Substitutions in a minibinder against a Micrococcaceae cupin domain protein

The target is the (S)-ureidoglycine aminohydrolase cupin domain-containing protein from Micrococcaceae.

Target sequence: MTDSHKPQALLVDANTFGLDSTAVESSQQLGSVQTSSGFYAVGELDETEVGIWEMSIGAIKDLESDEFFVVLSGAGIVEILPVDGFRSQHLELFPGALIRLHAGMHTAWRVTRKIRKVYLSR

Starting binder sequence: RRRISHRVYKEARRYARAKGKKFEYLFRNGLLKLKANGRVVVYSLSDYEDEDLKDLDLEGEEYETRKFSSSEELMSFVKKVIDQ

The predicted pose of the binder on its target:
């Protein structure tokens, strides 16, 4: 006899869900402010991970995967560095900002109010 | 205590996908559980207590624990597991 129950719907309050934040790795750290970040991988939809991420005030560099994200709260800028064939861009982070990042982009994140975002990443 | 970062998690996922491997994970209490190639391994960068494991859904699982002194050593081992 097979299990007759279908999967249950999931509800997460992305605005308030508590994340385990930790200091970003020193190799990612820019400037003198010790920056932390946290994340929670909520689940996958067709090999796309859906999750919640936050970053404290400060600056970091990162290497991106293919991703869409929407900012829920906070303020800052994400800079796309002009390397590896990508053009320089400066994208403002504000509640409701919806941004597409491409795999291989080198970025610099400069956060002035703690950022919280929902991301969809491959 | 040191915790596994989002960057390390993203690298592990990227590597497994580039190899065409199924990759199941759970990150709780600073610990990373990865299931790949029939192996279930719990990774840490620091000492931890038994109660730190309870949120990793290990009930009924045969698993190993591995502690590393650096993210680089941790990633090297993760890649070996994925590659086998």
């Amino acid at each position: 006899m097979t299990d007759s129950h279908k999967p249950q719907a999931l509800l997460v309050d992305a605005n308030t869900f508590g994340l385990d934040s930790t200091a970003v790795e020193s190799s990612q750290q820019l400037g003198s402010v010790q920056t932390s970040s946290g994340f929670y991988a909520v689940g996958e939809l067709d090999e796309t991970e859906v999750g919640i991420w936050e970053m404290s005030i400060g600056a970091i560099k990162d290497l991106e995967s293919d991703e869409f994200f929407v900012v829920l709260s906070g303020a800052g800028i994400v800079e796309i560095l002009p390397v590896d064939g990508f053009r320089s861009q400066h994208l403002e982070l504000f509640p409701g900002a919806l941004i597409r990042l491409h795999a291989g982009m080198h970025t610099a994140w400069r956060v002035t109010r703690k950022i919280r975002k929902v991301y969809l990443s491959r | 205590r040191r915790r596994i970062s989002h960057r390390v998690y993203k690298e592990a996922r990227r590597y497994a996908r580039a190899k065409g491997k199924k990759f199941e994970y759970l990150f709780r209490n600073g610990l990373l559980k990865l299931k790949a190639n029939g192996r279930v391994v719990v990774y840490s960068l620091s000492d931890y207590e038994d109660e730190d494991l309870k949120d990793l859904d290990l009930e009924g699982e045969e698993y190993e624990t591995r502690k590393f002194s650096s993210s680089e050593e941790l990633m090297s081992f993760v890649k070996k597991v994925i590659d086998q």

All structures and outcomes described here are computed rather than measured, and come from assessing the interface of each predicted complex.

The R3Y mutant is compared with the starting design, and its predicted binding is better. Arg3, in a binder loop ahead of the first helix, rests against target Thr22. Tyr3 keeps that contact and also reaches target Asp20, so the broad ring may cover this target loop more fully than a flexible arginine does. Elsewhere, binder Arg13 gains a hydrogen bond to the backbone of target Ser121. The mutant becomes the incumbent, the best design so far and the one in which further substitutions are made.

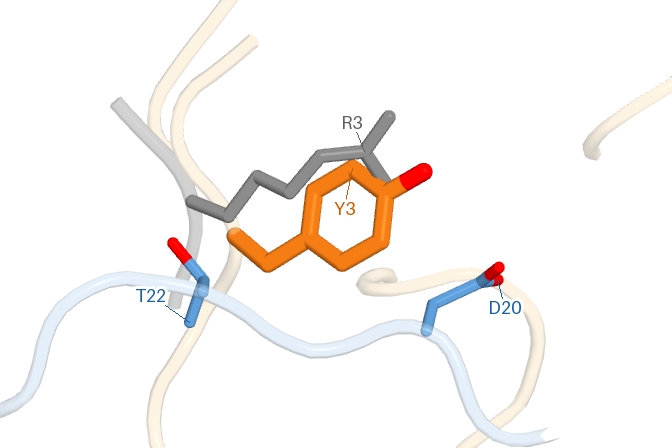
R3Y beside target Asp20 and Thr22, with the old side chain in gray, the new one in orange and the target residues in blue. Each close-up shows one of several predicted models, with close polar atoms joined by dashes; only those that persist from model to model count as bonds in the text.

The R17Y+N29H mutant is expected to lose affinity for the target. Arg17, in the binder's first helix, forms a salt bridge with target Glu44 and lies against target Glu47, hydrogen bonding to its backbone. Tyr17 still touches Glu47 but gives up the backbone bond and offers Glu44 only an uncharged hydrogen bond. In a binder loop, His29 hydrogen bonds to target Asp20, which Asn29 only grazes. Binder Tyr25 gains a hydrogen bond to target Glu49, while binder His6 loses its bond to target Trp53. Removing positive charge near glutamates may outweigh the new bonds, although the substitutions cannot be judged separately. Neither is kept.

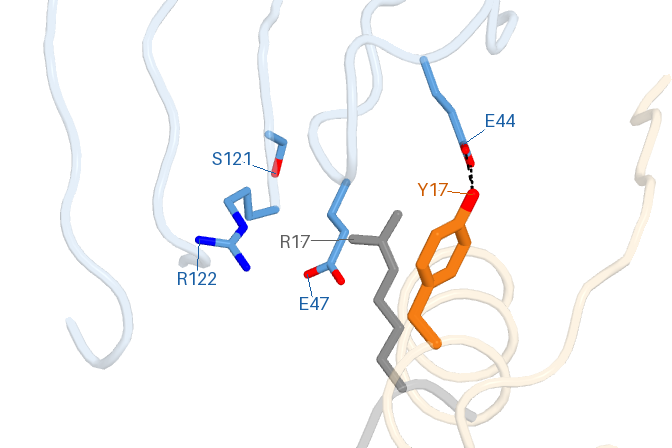
R17Y with target Glu44, Glu47, Ser121 and Arg122.

R7Y+S71R is annotated as strongly affinity-reducing in the prediction. In the incumbent, Arg7 of the first helix pairs with target Glu25 and leans on target Gln28, while Ser71 of the third helix just reaches the same glutamate. The mutant cannot be placed reliably on the target, so its contacts are unknown. A rigid ring and a long side chain arriving together may crowd the space around Glu25. The incumbent stands.

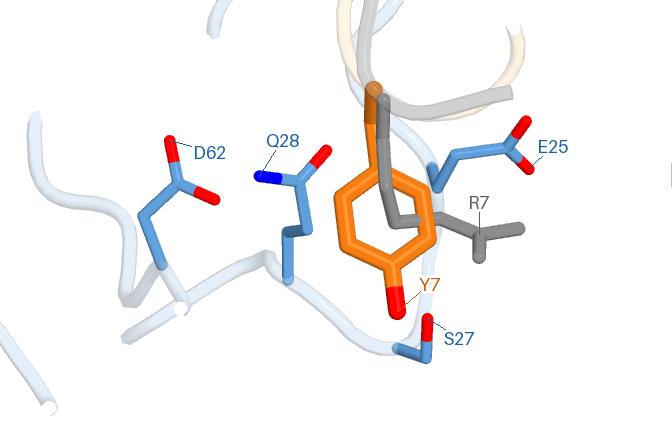
R7Y with target Glu25, Ser27, Gln28 and Asp62.

For S5W+H6R, the modelled interface binds far worse. Binder Ser5, a loop residue, sits against target Glu25 and hydrogen bonds to it. His6, in the first helix, nestles among target Phe39, Trp53 and Tyr119, with a hydrogen bond to Trp53. No dependable arrangement emerges for the mutant. Tryptophan may be too large for the serine's place, and arginine may fit the aromatic cluster poorly, but either could account for the loss. The pair is dropped.

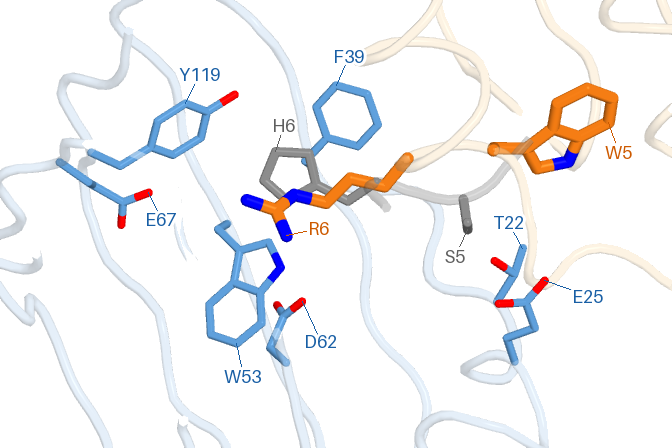
S5W+H6R with target residues including Glu25, Phe39, Trp53 and Tyr119.

R28N is predicted to render the binder less potent at binding the target. Arg28, on the binder's first strand, lies along target Tyr40 and hydrogen bonds to it. With Asn28, the binder's position becomes uncertain. Asparagine can also form hydrogen bonds, but it probably lacks the reach and surface that arginine brings to this target strand. Arg28 is retained.

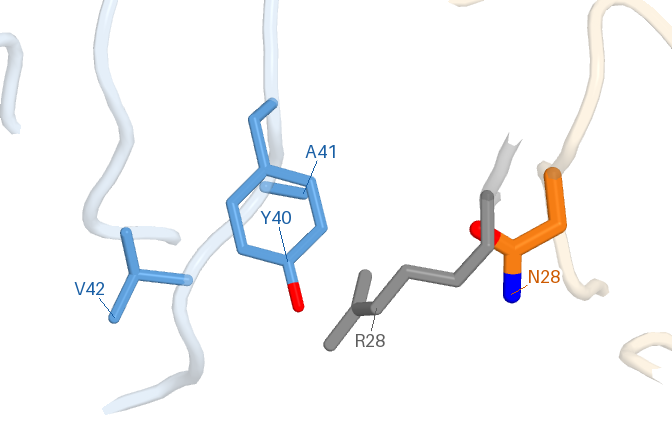
R28N with target Tyr40, Ala41 and Val42.

Set against the incumbent, Y9Q+R17E is judged far worse in computed binding. Tyr9, in the binder's first helix, contacts target Phe39, Ala41 and Glu49 and hydrogen bonds to the glutamate, while binder Arg17 engages target Glu44 and Glu47. The mutant yields no trustworthy complex. Glutamine removes the ring next to Phe39, and Glu17 would bring negative charge to an already acidic patch. Both are plausible costs, and neither substitution is carried forward.

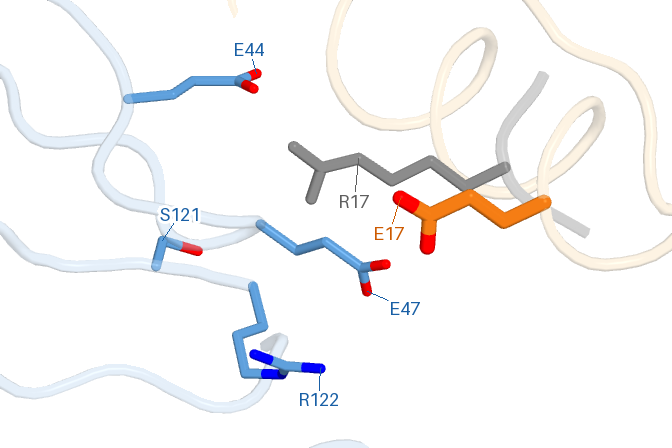
R17E, with the mutant laid onto the earlier design's pose, near target Glu44, Glu47, Ser121 and Arg122.

The R13S mutant is predicted to lose affinity. From the first helix, binder Arg13 lies against target Glu49, forms a salt bridge with it, and hydrogen bonds to the side chain and backbone of target Ser121. The mutant's placement is too doubtful for contacts to be assigned, but a short, neutral serine presumably can neither span these target strands nor complement the glutamate's charge. The incumbent is unchanged.

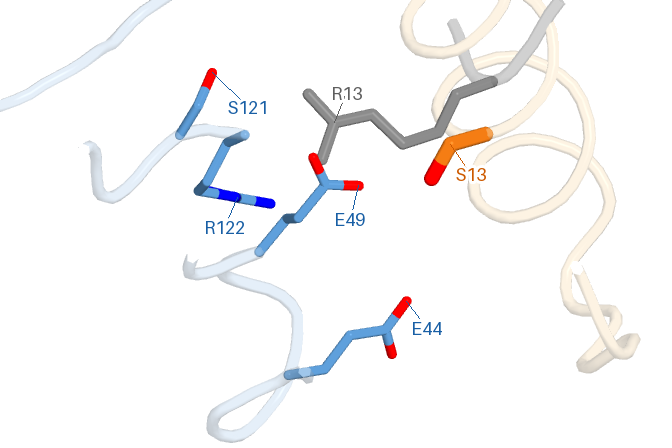
R13S with target Glu44, Glu49, Ser121 and Arg122.

The computed annotation for Y9H+F27V is affinity-enhancing. Binder His9 preserves the tyrosine's contacts with target Phe39 and Glu49, including the hydrogen bond, but no longer touches target Ala41. On the first strand, Val27 meets Phe39 as Phe27 does. Binder Lys10 gains a salt bridge with target Glu64 and a hydrogen bond to the backbone of target Leu63, whereas binder Arg17 loses its salt bridge with target Glu44 and comes near the like charge of target Arg122. The smaller side chains may let the helix settle in a way that favors Lys10, though neither can be credited alone. Both join Tyr3 in the new incumbent.

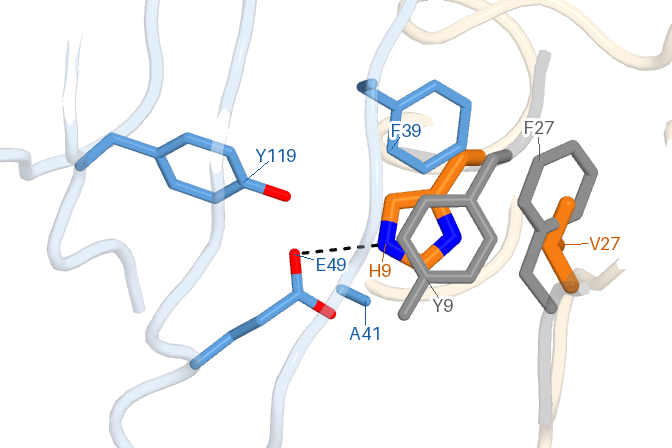
Y9H+F27V with target Phe39, Ala41, Glu49 and Tyr119.

With Y25I, the interface is predicted to bind far better. Position 25 lies on the binder's first strand, and neither tyrosine nor isoleucine makes a lasting contact with the target there. The only accompanying change is that binder Arg17 stops resting against target Glu47, so the contacts do not explain the gain. Isoleucine is generally well suited to strands and might support the binder's own fold. Y25I is carried forward.

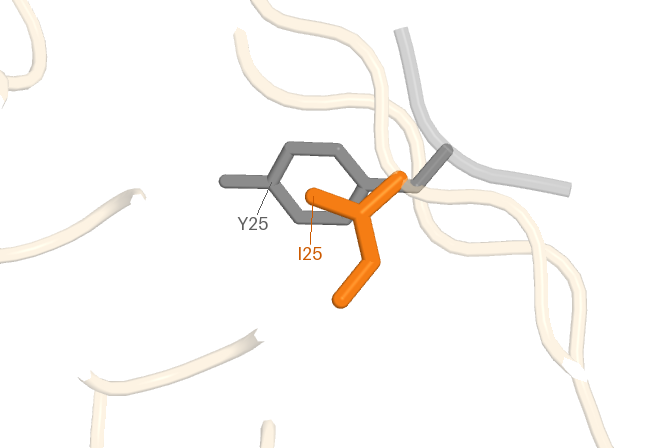
Y25I, with no target residue near enough to be drawn.

H9Y+V27N leaves the binder less potent in modelled binding. The restored Tyr9 touches target Phe39 and Glu49 and hydrogen bonds to the latter, just as His9 does, and Asn27 takes over the valine's contact with Phe39. Binder Lys10, however, loses its links to target Glu64 and the Leu63 backbone, the same ones that appear with Y9H+F27V. The larger ring may shift the helix, or polar asparagine may be a poor partner for a phenyl ring. His9 and Val27 stay.

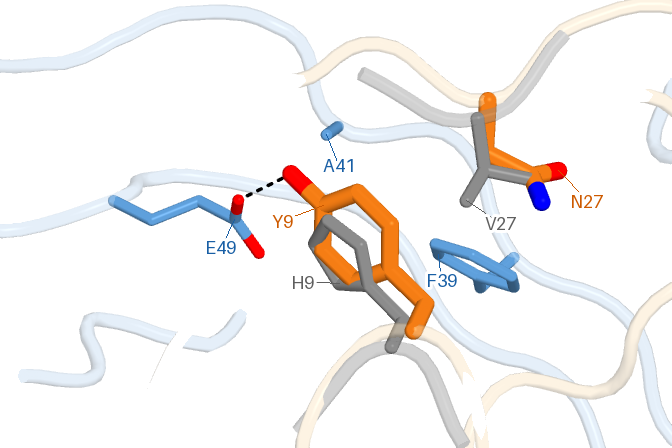
H9Y+V27N with target Phe39, Ala41 and Glu49.

The H9Q+R13P mutant is assessed against the incumbent, and its predicted binding is far worse. It removes the His9 ring from beside target Phe39 and Glu49. It also removes binder Arg13, which now forms salt bridges with target Glu44 and Glu49 and a hydrogen bond to the backbone of target Glu47. The prediction does not settle on a binding mode. Proline lacks both the charge and the backbone amide hydrogen used within a helix, so it may distort the main binding element, while the share due to Gln9 is unknown. Both are discarded.

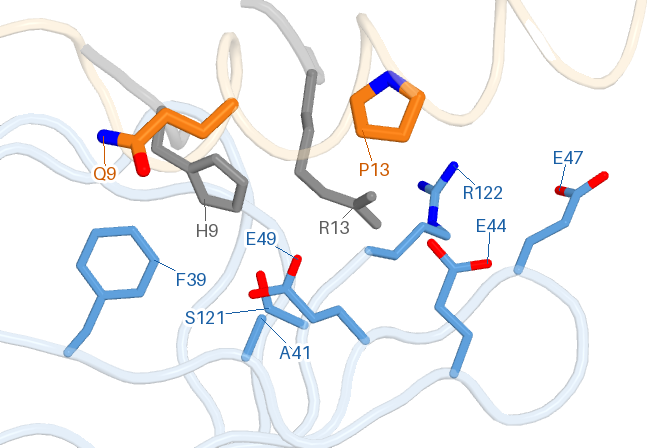
H9Q+R13P with target residues including Phe39, Glu44, Glu47 and Glu49.

The K10W mutant is expected to suffer a large loss of affinity. Lys10, in the binder's first helix, forms salt bridges with target Asp62 and Glu64 and hydrogen bonds to the backbone of target Leu63. Trp10 instead lies against target Glu49, Tyr119 and Ser121. Binder Ser5 also loses its hold on target Glu25, and binder Arg14 no longer rests on Leu63. The new aromatic packing apparently cannot replace a positive charge on this acidic strand, and its bulk may displace neighboring residues. Lys10 is kept.

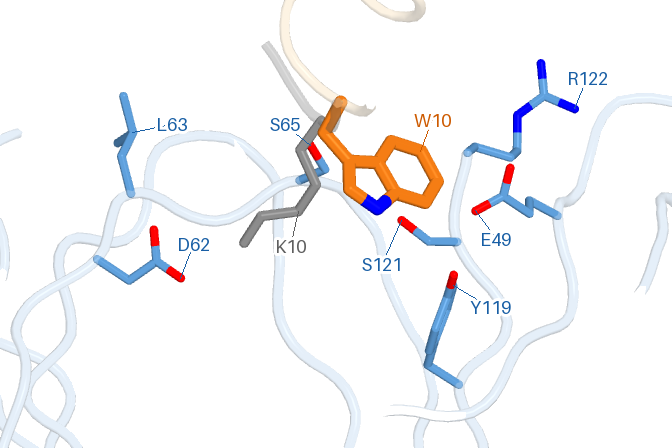
K10W with target residues including Glu49, Asp62, Leu63, Tyr119 and Ser121.

S5T is classed as affinity-neutral in the prediction. Like serine, Thr5 sits against target Glu25 and hydrogen bonds to it. Binder Arg7 gains packing against Glu25, while binder His6 loses contact with target Tyr119. The shared hydroxyl seems to serve this loop position, with the extra methyl group bringing no net benefit. The incumbent keeps Ser5.

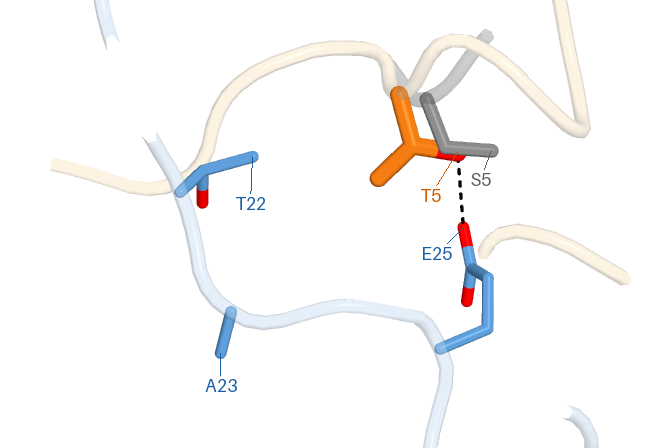
S5T with target Thr22, Ala23 and Glu25.

For H9T+R13Y, the computed interface binds far worse. Binder His9 and Arg13 converge on target Glu49 in the incumbent, with the histidine also touching target Phe39 and the arginine engaging target Glu44 and Glu47. Where the mutant would sit is unresolved. Threonine is short and less favorable in a helix, and tyrosine cannot supply arginine's salt bridges, so either or both may be responsible. Neither is adopted.

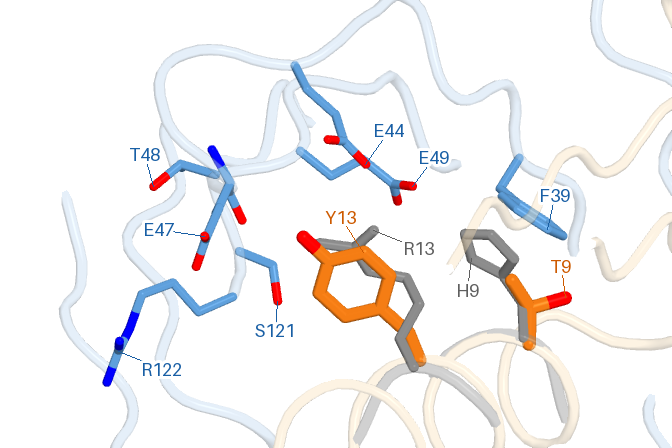
H9T+R13Y, laid onto the earlier design's pose, with target residues including Phe39, Glu44, Glu47 and Glu49.

H6W+R7H is predicted to make the binder neither more nor less potent at binding. Trp6 contacts target Phe39, Trp53 and Tyr119 as His6 does, but without the hydrogen bond to Trp53. His7 touches target Glu25 and Gln28 without the arginine's salt bridge. Hydrogen bonds are also lost from binder Arg13 to the target Glu47 backbone and from binder Arg14 to target Ser65. A larger aromatic surface at position 6 may offset these polar losses. The incumbent remains in place.

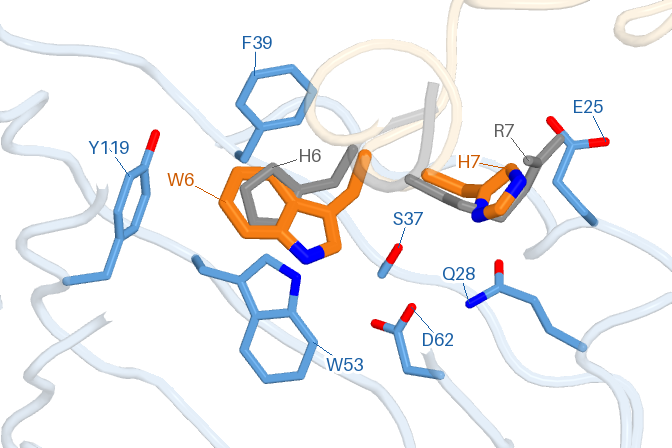
H6W+R7H with target residues including Glu25, Gln28, Phe39, Trp53 and Tyr119.

Compared with the incumbent, S71K is judged far worse in predicted binding. Ser71, in the binder's third helix, now hydrogen bonds to target Glu25, and Lys71 replaces that bond with a salt bridge. Binder Arg17 also regains its packing against target Glu47. However, binder Arg7 loses its own salt bridge with Glu25, Ser5 no longer lies against that glutamate, and Lys10 loses its bond to the target Leu63 backbone. The long lysine probably competes for a carboxylate that already has partners and unsettles the first helix. Ser71 is retained.

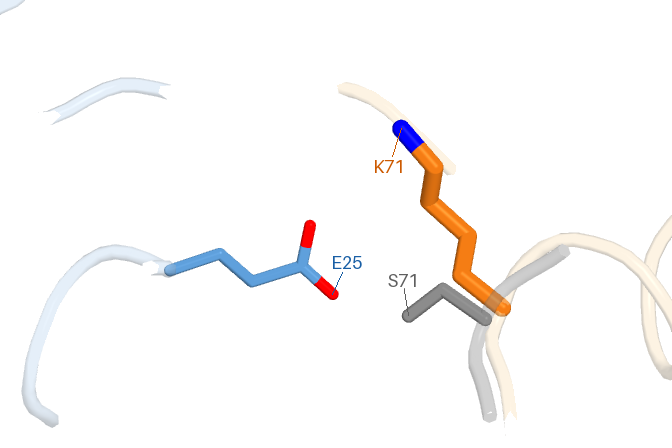
S71K with target Glu25.

The best design of the series is R3Y+Y9H+Y25I+F27V, which has a confidently modelled interface and is predicted to bind far better than the starting design.

Final binder sequence: RRYISHRVHKEARRYARAKGKKFEILVRNGLLKLKANGRVVVYSLSDYEDEDLKDLDLEGEEYETRKFSSSEELMSFVKKVIDQ

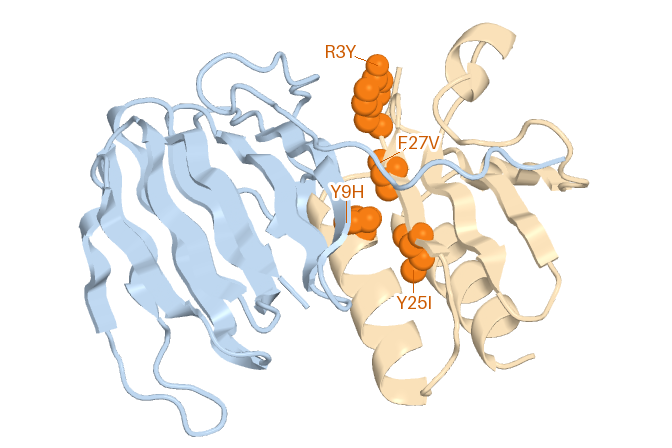
The whole final complex, with the target in pale blue, the binder in pale orange and the side chains that differ from the start as orange spheres.

Against this target, the predictions favor a binder helix that presents positive charge to the acidic residues and rings to the aromatic ones. Single substitutions support lysine at binder position 10, facing target Asp62 and Glu64, arginine at 13, facing target Glu44 and Glu49, and arginine at strand position 28, along target Tyr40. Binder Arg14 and Arg17 add hydrogen bonds to target loops, though neither is tested alone. Around target Phe39, paired substitutions suggest histidine or tryptophan at binder position 6, and histidine at 9 together with valine at 27. Tyrosine is favored at position 3, against target Asp20 and Thr22, as is isoleucine at 25 despite its lack of a steady contact. Target Glu25 appears best served by small hydroxyl side chains, serine or threonine at binder position 5 and serine at 71, with arginine at 7 or, alongside Trp6, histidine. The predictions disfavor removing the charge at 10 or 13, shortening the side chain at 28, and placing a long basic residue at 71. On the weaker evidence of double mutants, they also argue against bulk at 5, glutamine or threonine at 9, proline within the binding helix, and an acidic residue at 17.